The target is the phage regulatory protein CII (CP76) from Betaproteobacteria, and the binder is an antibody Fv.

Target sequence: MYQDQFEAIALAIADSGKPFKLVAAHVFPDMKPASAYARLKACCSAAGDQRLSLGHLLMLMQFCERYDPLYFLCDELGLRRPRKREPDDEHEDEAVKLVEVINQAADTMNRAVRAMEQLKVRGGIRAVA

Starting design: VH: QVQLQESGPGLVKPSETLSLTCTVSGFIDDPHWDHWVRQAPGKGLEWLGVIILNETTRYNTPFTSRLTISVDTSKNQFSLKLSSVTAADTAVYYCARRITIDRIHWGQGTLVTVSS VL: EIVLTQSPDFQSVTPKEKVTITCRASQSVNKFLHWYQQKPDQSPKLLIKHASTLMSGIPSRFSGSGSGTDFTLTINSLEAEDAATYYCQQTLQLPFTFGQGTKLEIK

Structure prediction before any mutation:
Amino acid sequence: MYQDQFEAIALAIADSGKPFKLVAAHVFPDMKPASAYARLKACCSAAGDQRLSLGHLLMLMQFCERYDPLYFLCDELGLRRPRKREPDDEHEDEAVKLVEVINQAADTMNRAVRAMEQLKVRGGIRAVA
Amino acid sequence: QVQLQESGPGLVKPSETLSLTCTVSGFIDDPHWDHWVRQAPGKGLEWLGVIILNETTRYNTPFTSRLTISVDTSKNQFSLKLSSVTAADTAVYYCARRITIDRIHWGQGTLVTVSS
Amino acid sequence: EIVLTQSPDFQSVTPKEKVTITCRASQSVNKFLHWYQQKPDQSPKLLIKHASTLMSGIPSRFSGSGSGTDFTLTINSLEAEDAATYYCQQTLQLPFTFGQGTKLEIK
């Protein structure tokens, strides 16, 4: 999907809605703004040897709220791209399972009640013509 | 204030190369993506390709064999060349510079007609 | 490649009424779906970024919703000046793609 890691990094920044200088300041908070800007720009170019550390890449993805570098790695490794965890995923999944169990139990009870009613009508299992 | 203007021939013969230049004024020294988009008469918008950070080009799949996007940073220009054109390539061509998703600047568009 | 399918292709609407335009993506684009307005002989104008964030200067009658594959542009009280063609665009991945467009006319 992505040509390389540099495209993935550049896309994550460009479509984040965050200014490039602000992303650089966030990723390299201990650097002067001009230096942080220059370093991030260099990390987006294949021409040099400047690269983001894993920690800086994580900070970039968190701040930009785009996961293109992760998706690049998934694509290159033949892995499925993960979906973002939602706040209620665990609780929602459990609720769905409980509703299914309740519905199954209700269906079982309804079948048993109907079977018992048929037995009472004829005094047994055998239907009377 | 960033302004973009497309320029180039309005008429191109079939089988020849369509060549357009986008001139950017009001320069901002920020990393940017430079796009070309076209629109055939009465049709929708079609994304053609991009040059990323004045370095790497990516093209839409149907155009990979015919399209070249290039940049001249000294003139603050980027260009489109589309080879082997047919009548199907008749369209209004737009250039756009995107600094972020919410800071995108479009040219006014230029009609290119492919006709004998 | 991610295909965006808009519905309807065309709609003629009475002023002051609510308009709903949908965009369906062939695969998840998360929130990276944007809405453009294009009037005749004009460049496209970005209305809404990231599915639901209204751009500065755009009237509040415009709103967007959705995530993943299903997105909606709503114009709550249509004005005459809203007659235009509307496009969704995804920027999750290259190549970027547009929907085929929805033309709105005023009755």
């Amino acid at each position: 999907m992505y040509q390389d890691q540099f495209e993935a990094i550049a896309l994550a920044i460009a479509d984040s809605g965050k200014p490039f200088k602000l992303v650089a300041a966030h990723v390299f908070p201990d650097m002067k703004p001009a230096s942080a800007y220059a370093r991030l720009k260099a990390c987006c170019s294949a021409a040099g040897d400047q690269r983001l550390s894993l920690g800086h890449l994580l900070m970039l993805m968190q701040f930009c709220e785009r996961y293109d570098p992760l998706y690049f790695l998934c694509d290159e490794l033949g892995l499925r791209r993960p979906r973002k965890r939602e706040p209620d995923d665990e609780h929602e999944d459990e609720a769905v399972k409980l509703v299914e169990v309740i519905n199954q139990a209700a269906d079982t009870m309804n079948r048993a009640v109907r079977a018992m009613e048929q037995l009472k009508v004829r005094g047994g299992i055998r239907a009377v013509a | 204030q960033v302004q973009l203007q497309e320029s180039g021939p309005g008429l191109v013969k079939p089988s020849e190369t369509l060549s357009l230049t986008c001139t950017v004024s009001g320069f901002i020294d920020d990393p940017h993506w430079d796009h070309w988009v076209r629109q055939a008469p009465g049709k929708g918008l079609e994304w053609l390709g991009v040059i990323i950070l004045n370095e790497t080009t990516r093209y839409n799949t149907p155009f990979t064999s015919r399209l070249t996007i290039s940049v001249d940073t000294s003139k603050n220009q980027f260009s489109l060349k589309l080879s082997s054109v047919t009548a199907a390539d008749t369209a209004v061509y737009y250039c756009a510079r995107r600094i972020t998703i919410d800071r995108i600047h479009w040219g006014q568009g230029t009609l290119v007609t492919v006709s004998s | 490649e991610i295909v965006l399918t808009q519905s309807p292709d065309f709609q003629s609407v009475t002023p002051k009424e609510k308009v709903t335009i949908t965009c369906r993506a062939s695969q998840s684009v998360n929130k990276f779906l944007h809405w453009y307005q294009q009037k005749p002989d004009q460049s496209p104008k970005l209305l809404i970024k990231h599915a639901s964030t209204l751009m500065s200067g755009i009237p509040s009658r415009f709103s967007g919703s959705g995530s993943g594959t299903d997105f909606t542009l709503t114009i709550n009280s249509l004005e005459a000046e809203d007659a235009a063609t509307y496009y969704c665009q995804q920027t999750l991945q290259l190549p970027f793609t547009f929907g085929q467009g929805t033309k709105l006319e005023i009755k």

The site centers on the target helix that carries E7, A10, L11, A14 and D15, with further surfaces around Y37, S45 and R66. Binder residues take the prefix H: (heavy chain) or L: (light chain), target residues take none, and numbering is sequential along each chain. All structures and outcomes here are computed, not measured in a laboratory.

## Candidate 1: L:Q93

Modeling suggests that, upon substitution of Q to Y at position L:93, the binder loses much of its affinity. In CDR-L3, L:Q93 hydrogen-bonds to R81. The bulkier tyrosine may not fit there, but the variant cannot be placed reliably on the target, so the cause is uncertain. The starting sequence remains the working design.

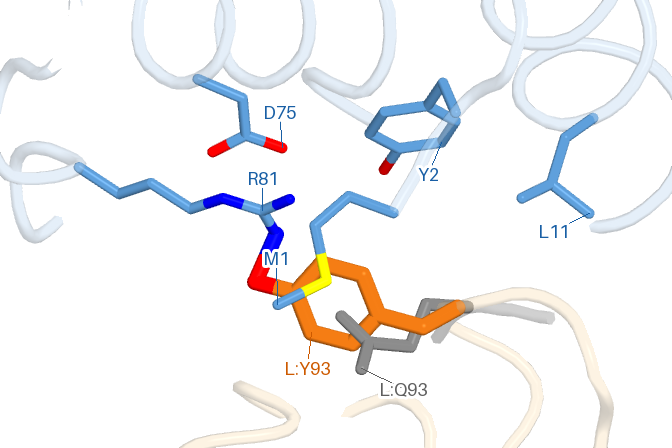
Q to Y at position L:93 near M1, Y2 and R81, with the old side chain gray, the new one orange and target residues blue. Only one of the repeated predictions is pictured each time, with dashes for its possible hydrogen bonds; the discussion ignores those that don't recur across predictions.

## Candidate 2: H:R58 and L:F32

If we introduce R to L at position H:58 and F to K at position L:32, we expect far looser binding. H:R58 lies against Q3 and forms a salt bridge with E7, while L:F32 rests on R66. No trustworthy complex emerges, but leucine cannot keep the salt bridge, and lysine could repel R66. Neither substitution is kept.

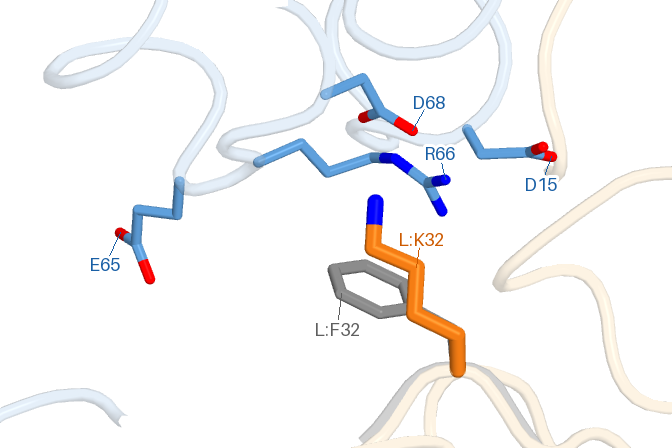
F to K at position L:32, overlaid on the earlier design's pose beside E65, R66 and D68.

## Candidate 3: H:R98

Against the target, the variant with R to M at position H:98 is predicted to perform far better than the working design. In CDR-H3, H:R98 forms a salt bridge with D15. Methionine only grazes A14, but nearby H:I101 now settles against D15. Burying a charge means stripping away its water, and the arginine may cost more in this way than its salt bridge repays. H:M98 joins the working design.

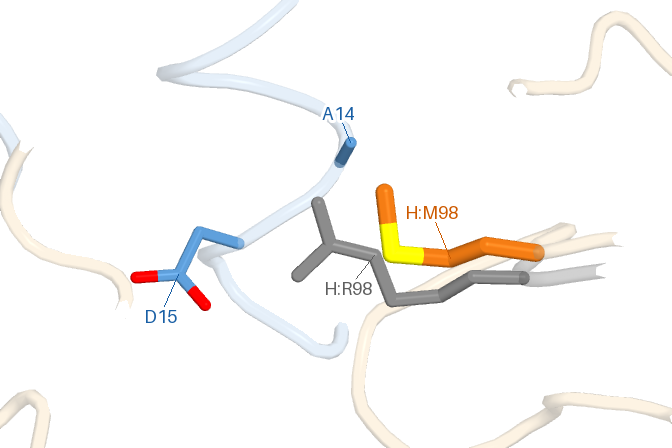
R to M at position H:98, with A14 and D15.

## Candidate 4: L:F96

The variant with F to W at position L:96 looks, in the model, like a worse binder than the working design. Both rings sit against L11, so the contacts alone do not explain the loss. The larger indole may fit less comfortably, and phenylalanine stays.

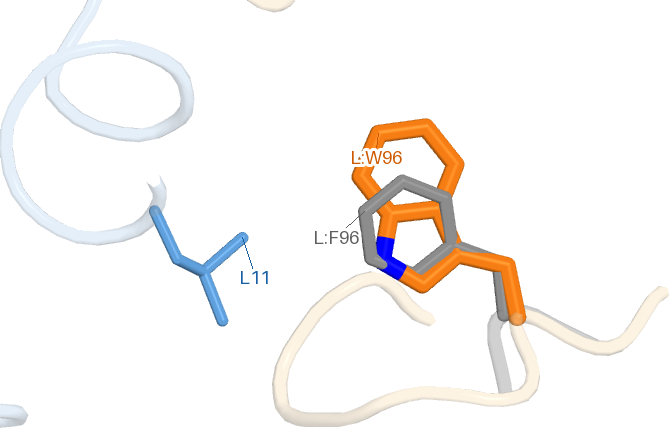
F to W at position L:96, with L11.

## Candidate 5: L:H50

If H is changed to M at position L:50, binding is predicted to be severely compromised. In CDR-L2, L:H50 hydrogen-bonds to the backbone of D15. Methionine's side chain cannot donate such a bond, which may account for the loss, although the variant's placement is unresolved. Histidine is retained.

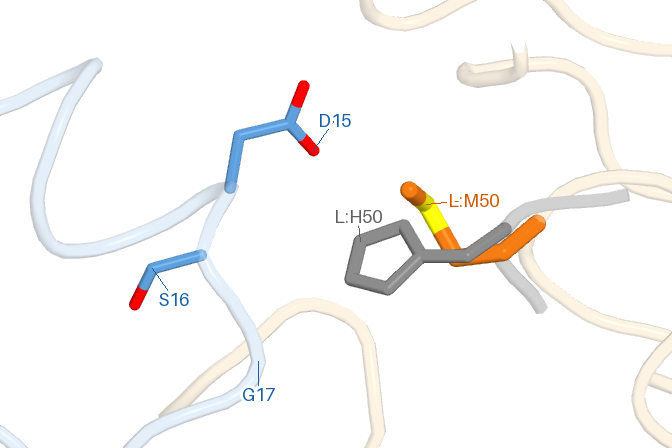
H to M at position L:50, with D15, S16 and G17.

## Candidate 6: H:I52 and H:I101

The variant assessed here has I to V at positions H:52 and H:101, and its computed binding is on par with that of the working design. H:I52 brushes E7 and A10, and valine brushes only A10. H:V101 preserves both the packing against D15 and the main-chain hydrogen bond with A14, which needs no particular side chain. The lost methyl groups seem to matter little, and the working design keeps its isoleucines.

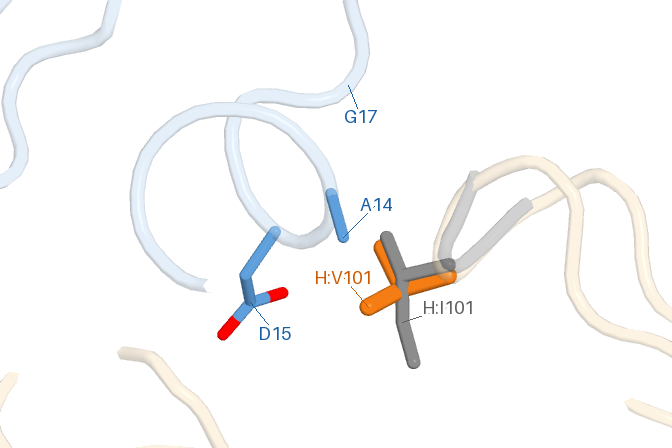
I to V at position H:101, with A14, D15 and G17.

## Candidate 7: H:D102 and L:F32

Modeling suggests that, with D to T at position H:102 and F to Y at position L:32, the binder gains affinity. Where aspartate scarcely reaches G17, threonine hydrogen-bonds to its backbone. Tyrosine keeps the ring against R66 and adds a hydrogen bond to the backbone of E65. L:H34 and L:H50 also gain hydrogen bonds to D15. This richer polar network plausibly explains the gain, though the pair alone cannot tell us which substitution is responsible. Both are carried forward.

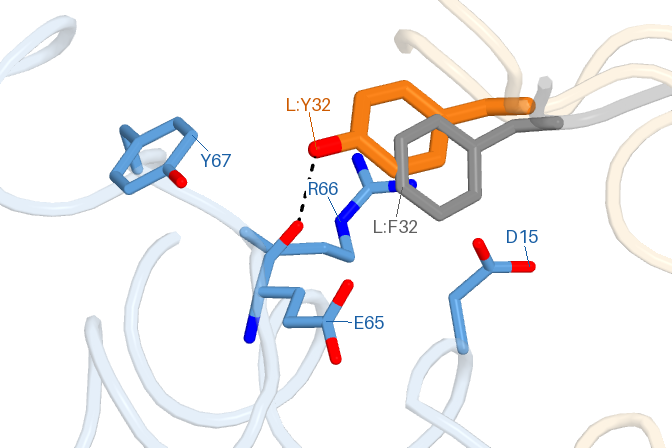
F to Y at position L:32, with D15, E65 and R66.

## Candidate 8: H:P31 and H:E55

If we introduce P to Y at position H:31 and E to S at position H:55, the model shows much looser binding. H:P31 nestles against F20, Y37 and K41. Tyrosine keeps only the F20 packing, though it hydrogen-bonds with A10 and Y37. Serine gives up glutamate's hold on S45.

Elsewhere, H:R58 gains bonds to Q3 and D4, and L:Y32 meets D15, but the hydrogen bonds from H:D29 to Y37, H:T102 to G17 and L:H34 to D15 disappear. Such scattered changes suggest that the whole interface shifts. The pair is set aside.

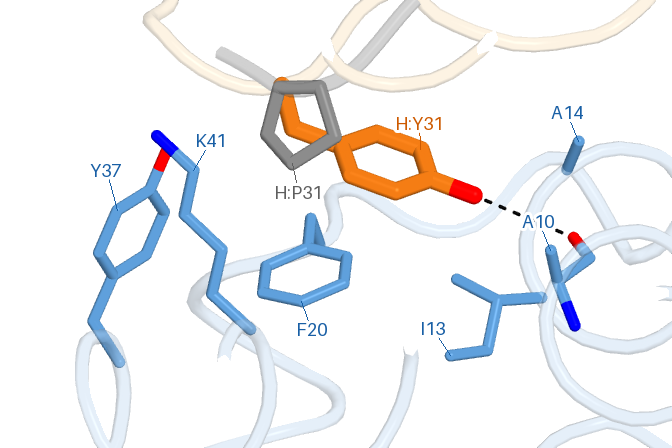
P to Y at position H:31, with A10, F20, Y37 and K41.

## Candidate 9: H:D30 and H:W33

Against the target, the variant with D to S at position H:30 and W to Y at position H:33 is predicted to perform far worse than the working design. H:D30 only skims K21 and Y37, whereas H:W33 covers A10, L11 and A14. A smaller, more polar ring may cover this hydrophobic patch poorly, but with two substitutions and no dependable structure, that remains an inference. Neither is adopted.

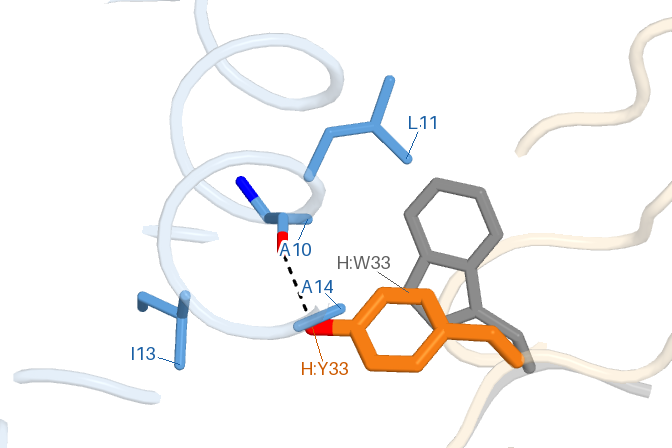
W to Y at position H:33, with A10, L11, I13 and A14.

## Candidate 10: H:P31 and H:T56

The variant with P to W at position H:31 and T to P at position H:56 looks, by prediction, like a much worse binder than the working design. H:P31 lies against the rings of F20 and Y37, while H:T56 hardly meets Q3. The new contacts cannot be assigned with confidence. Tryptophan may crowd those rings, or proline may distort CDR-H2. Both substitutions are dropped.

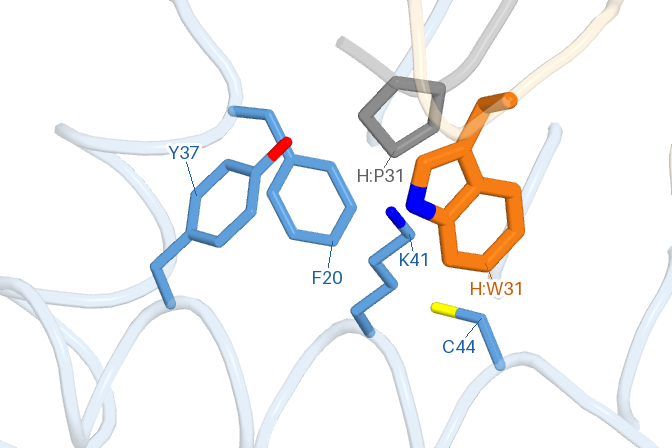
P to W at position H:31, overlaid on the earlier design's pose beside F20, Y37 and K41.

## Candidate 11: H:I52 and L:H34

If we make I to H at position H:52 and H to R at position L:34, binding is expected to be compromised. H:H52 contacts A10 more fully than isoleucine does, and L:R34 replaces a hydrogen bond to D15 with a salt bridge. H:D30 and H:N54 gain contacts too. However, H:P31 loses Y37, H:W33 loses A14, and H:E55 loses its hydrogen bond to S45. The local gains seem to come at the expense of overall fit, and the working design is unchanged.

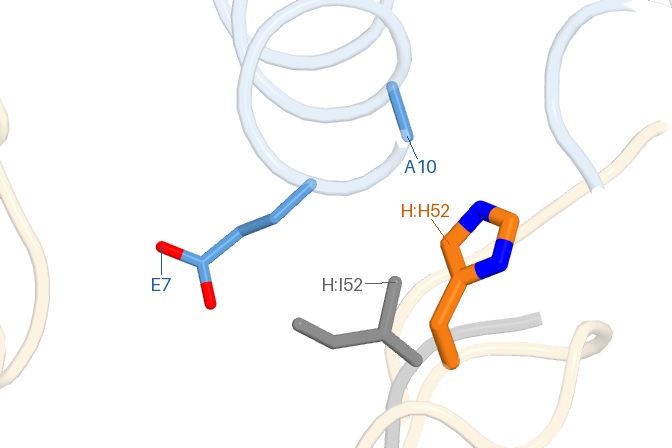
I to H at position H:52, with E7 and A10.

## Candidate 12: H:T102 and L:H34

Here we assess T to N at position H:102 together with H to Q at position L:34, and modeled binding is stronger than that of the working design. Asparagine keeps the hydrogen bond to the G17 backbone and also packs against that residue. Glutamine gives up the bond to D15 and makes no lasting target contact, while L:H50 gains packing against D15. A closer fit along this stretch may explain the gain, but neither substitution is tested alone. Both enter the working design.

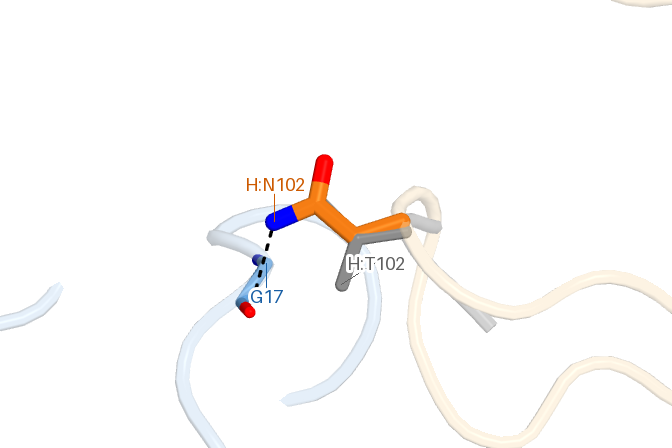
T to N at position H:102, with G17.

## Candidate 13: H:E55

Modeling suggests that, upon substitution of E to L at position H:55, the binder retains its affinity. Leucine loses the hydrogen bond to S45 but still leans on that residue, so packing may be enough here. With no clear gain, glutamate stays.

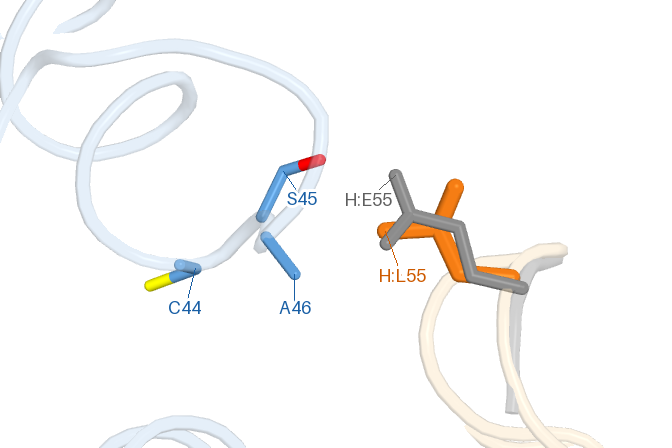
E to L at position H:55, with C44, S45 and A46.

## Candidate 14: L:Y32

If we introduce Y to F at position L:32, predicted binding holds about steady. Removing the hydroxyl removes the bond to the E65 backbone, while the ring remains against R66. This hints that the gain in candidate 7 owes more to H:102, although the surrounding sequence now differs. Tyrosine is retained.

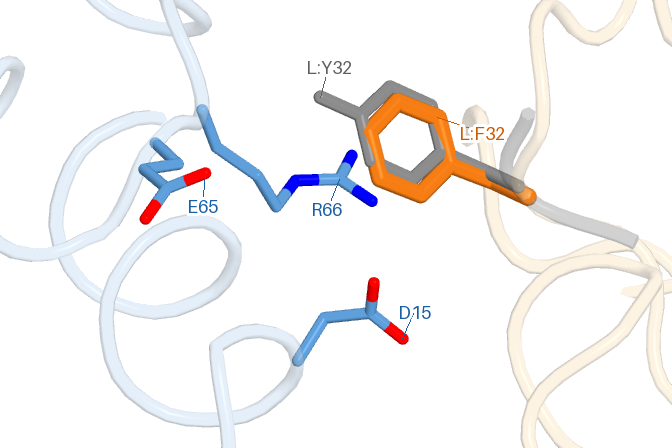
Y to F at position L:32, with D15, E65 and R66.

## Candidate 15: H:W33 and H:N102

Against the target, the variant with W to T at position H:33 and N to Y at position H:102 is computed to perform far worse than the working design. No reliable binding geometry is found. Threonine is probably too small to replace tryptophan over A10, L11 and A14, and tyrosine may be too large for asparagine's place beside G17. Neither is kept.

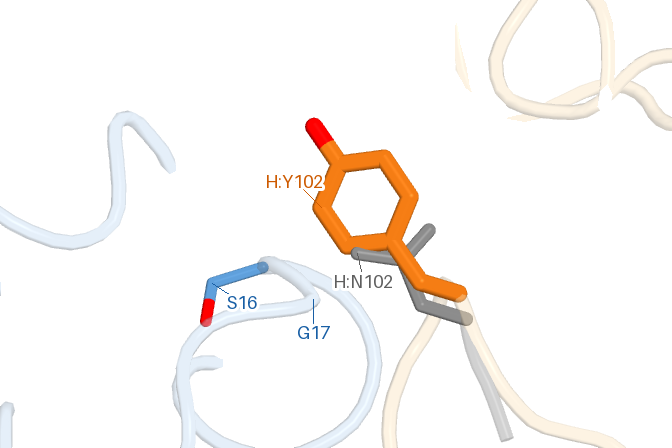
N to Y at position H:102, overlaid on the earlier design's pose beside S16 and G17.

## The resulting design

Candidate 12 is the best of the series and is predicted to bind far better than the start, with a confidently modeled interface. It differs from the start by H:M98, H:N102, L:Y32 and L:Q34.

Final design: VH: QVQLQESGPGLVKPSETLSLTCTVSGFIDDPHWDHWVRQAPGKGLEWLGVIILNETTRYNTPFTSRLTISVDTSKNQFSLKLSSVTAADTAVYYCARMITINRIHWGQGTLVTVSS VL: EIVLTQSPDFQSVTPKEKVTITCRASQSVNKYLQWYQQKPDQSPKLLIKHASTLMSGIPSRFSGSGSGTDFTLTINSLEAEDAATYYCQQTLQLPFTFGQGTKLEIK

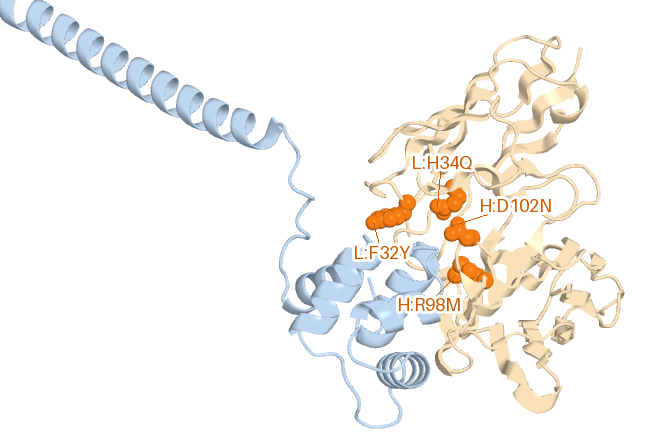
The whole final complex, with the target pale blue, the binder pale orange and side chains that differ from the start as orange spheres.

The predictions favor well-fitted nonpolar contacts: tryptophan at H:33 over A10, L11 and A14, phenylalanine at L:96 against L11, and compact proline at H:31 against F20 and Y37. Around these, they favor histidine at L:50 to bond with D15, arginine at H:58 to pair with E7, and a small, neutral polar residue at H:102 for the G17 backbone. The preferences at H:31, H:33, H:58 and H:102 rest on paired substitutions and are less certain. Either phenylalanine or tyrosine serves at L:32 against R66, while H:55 tolerates leucine, and H:52 and H:101 tolerate valine.

The predictions disfavor larger aromatic residues at L:93 and L:96, and probably at H:31. They also favor neutral side chains over arginine near D15, clearly at H:98 and tentatively at L:34, even though arginine forms a salt bridge from either position.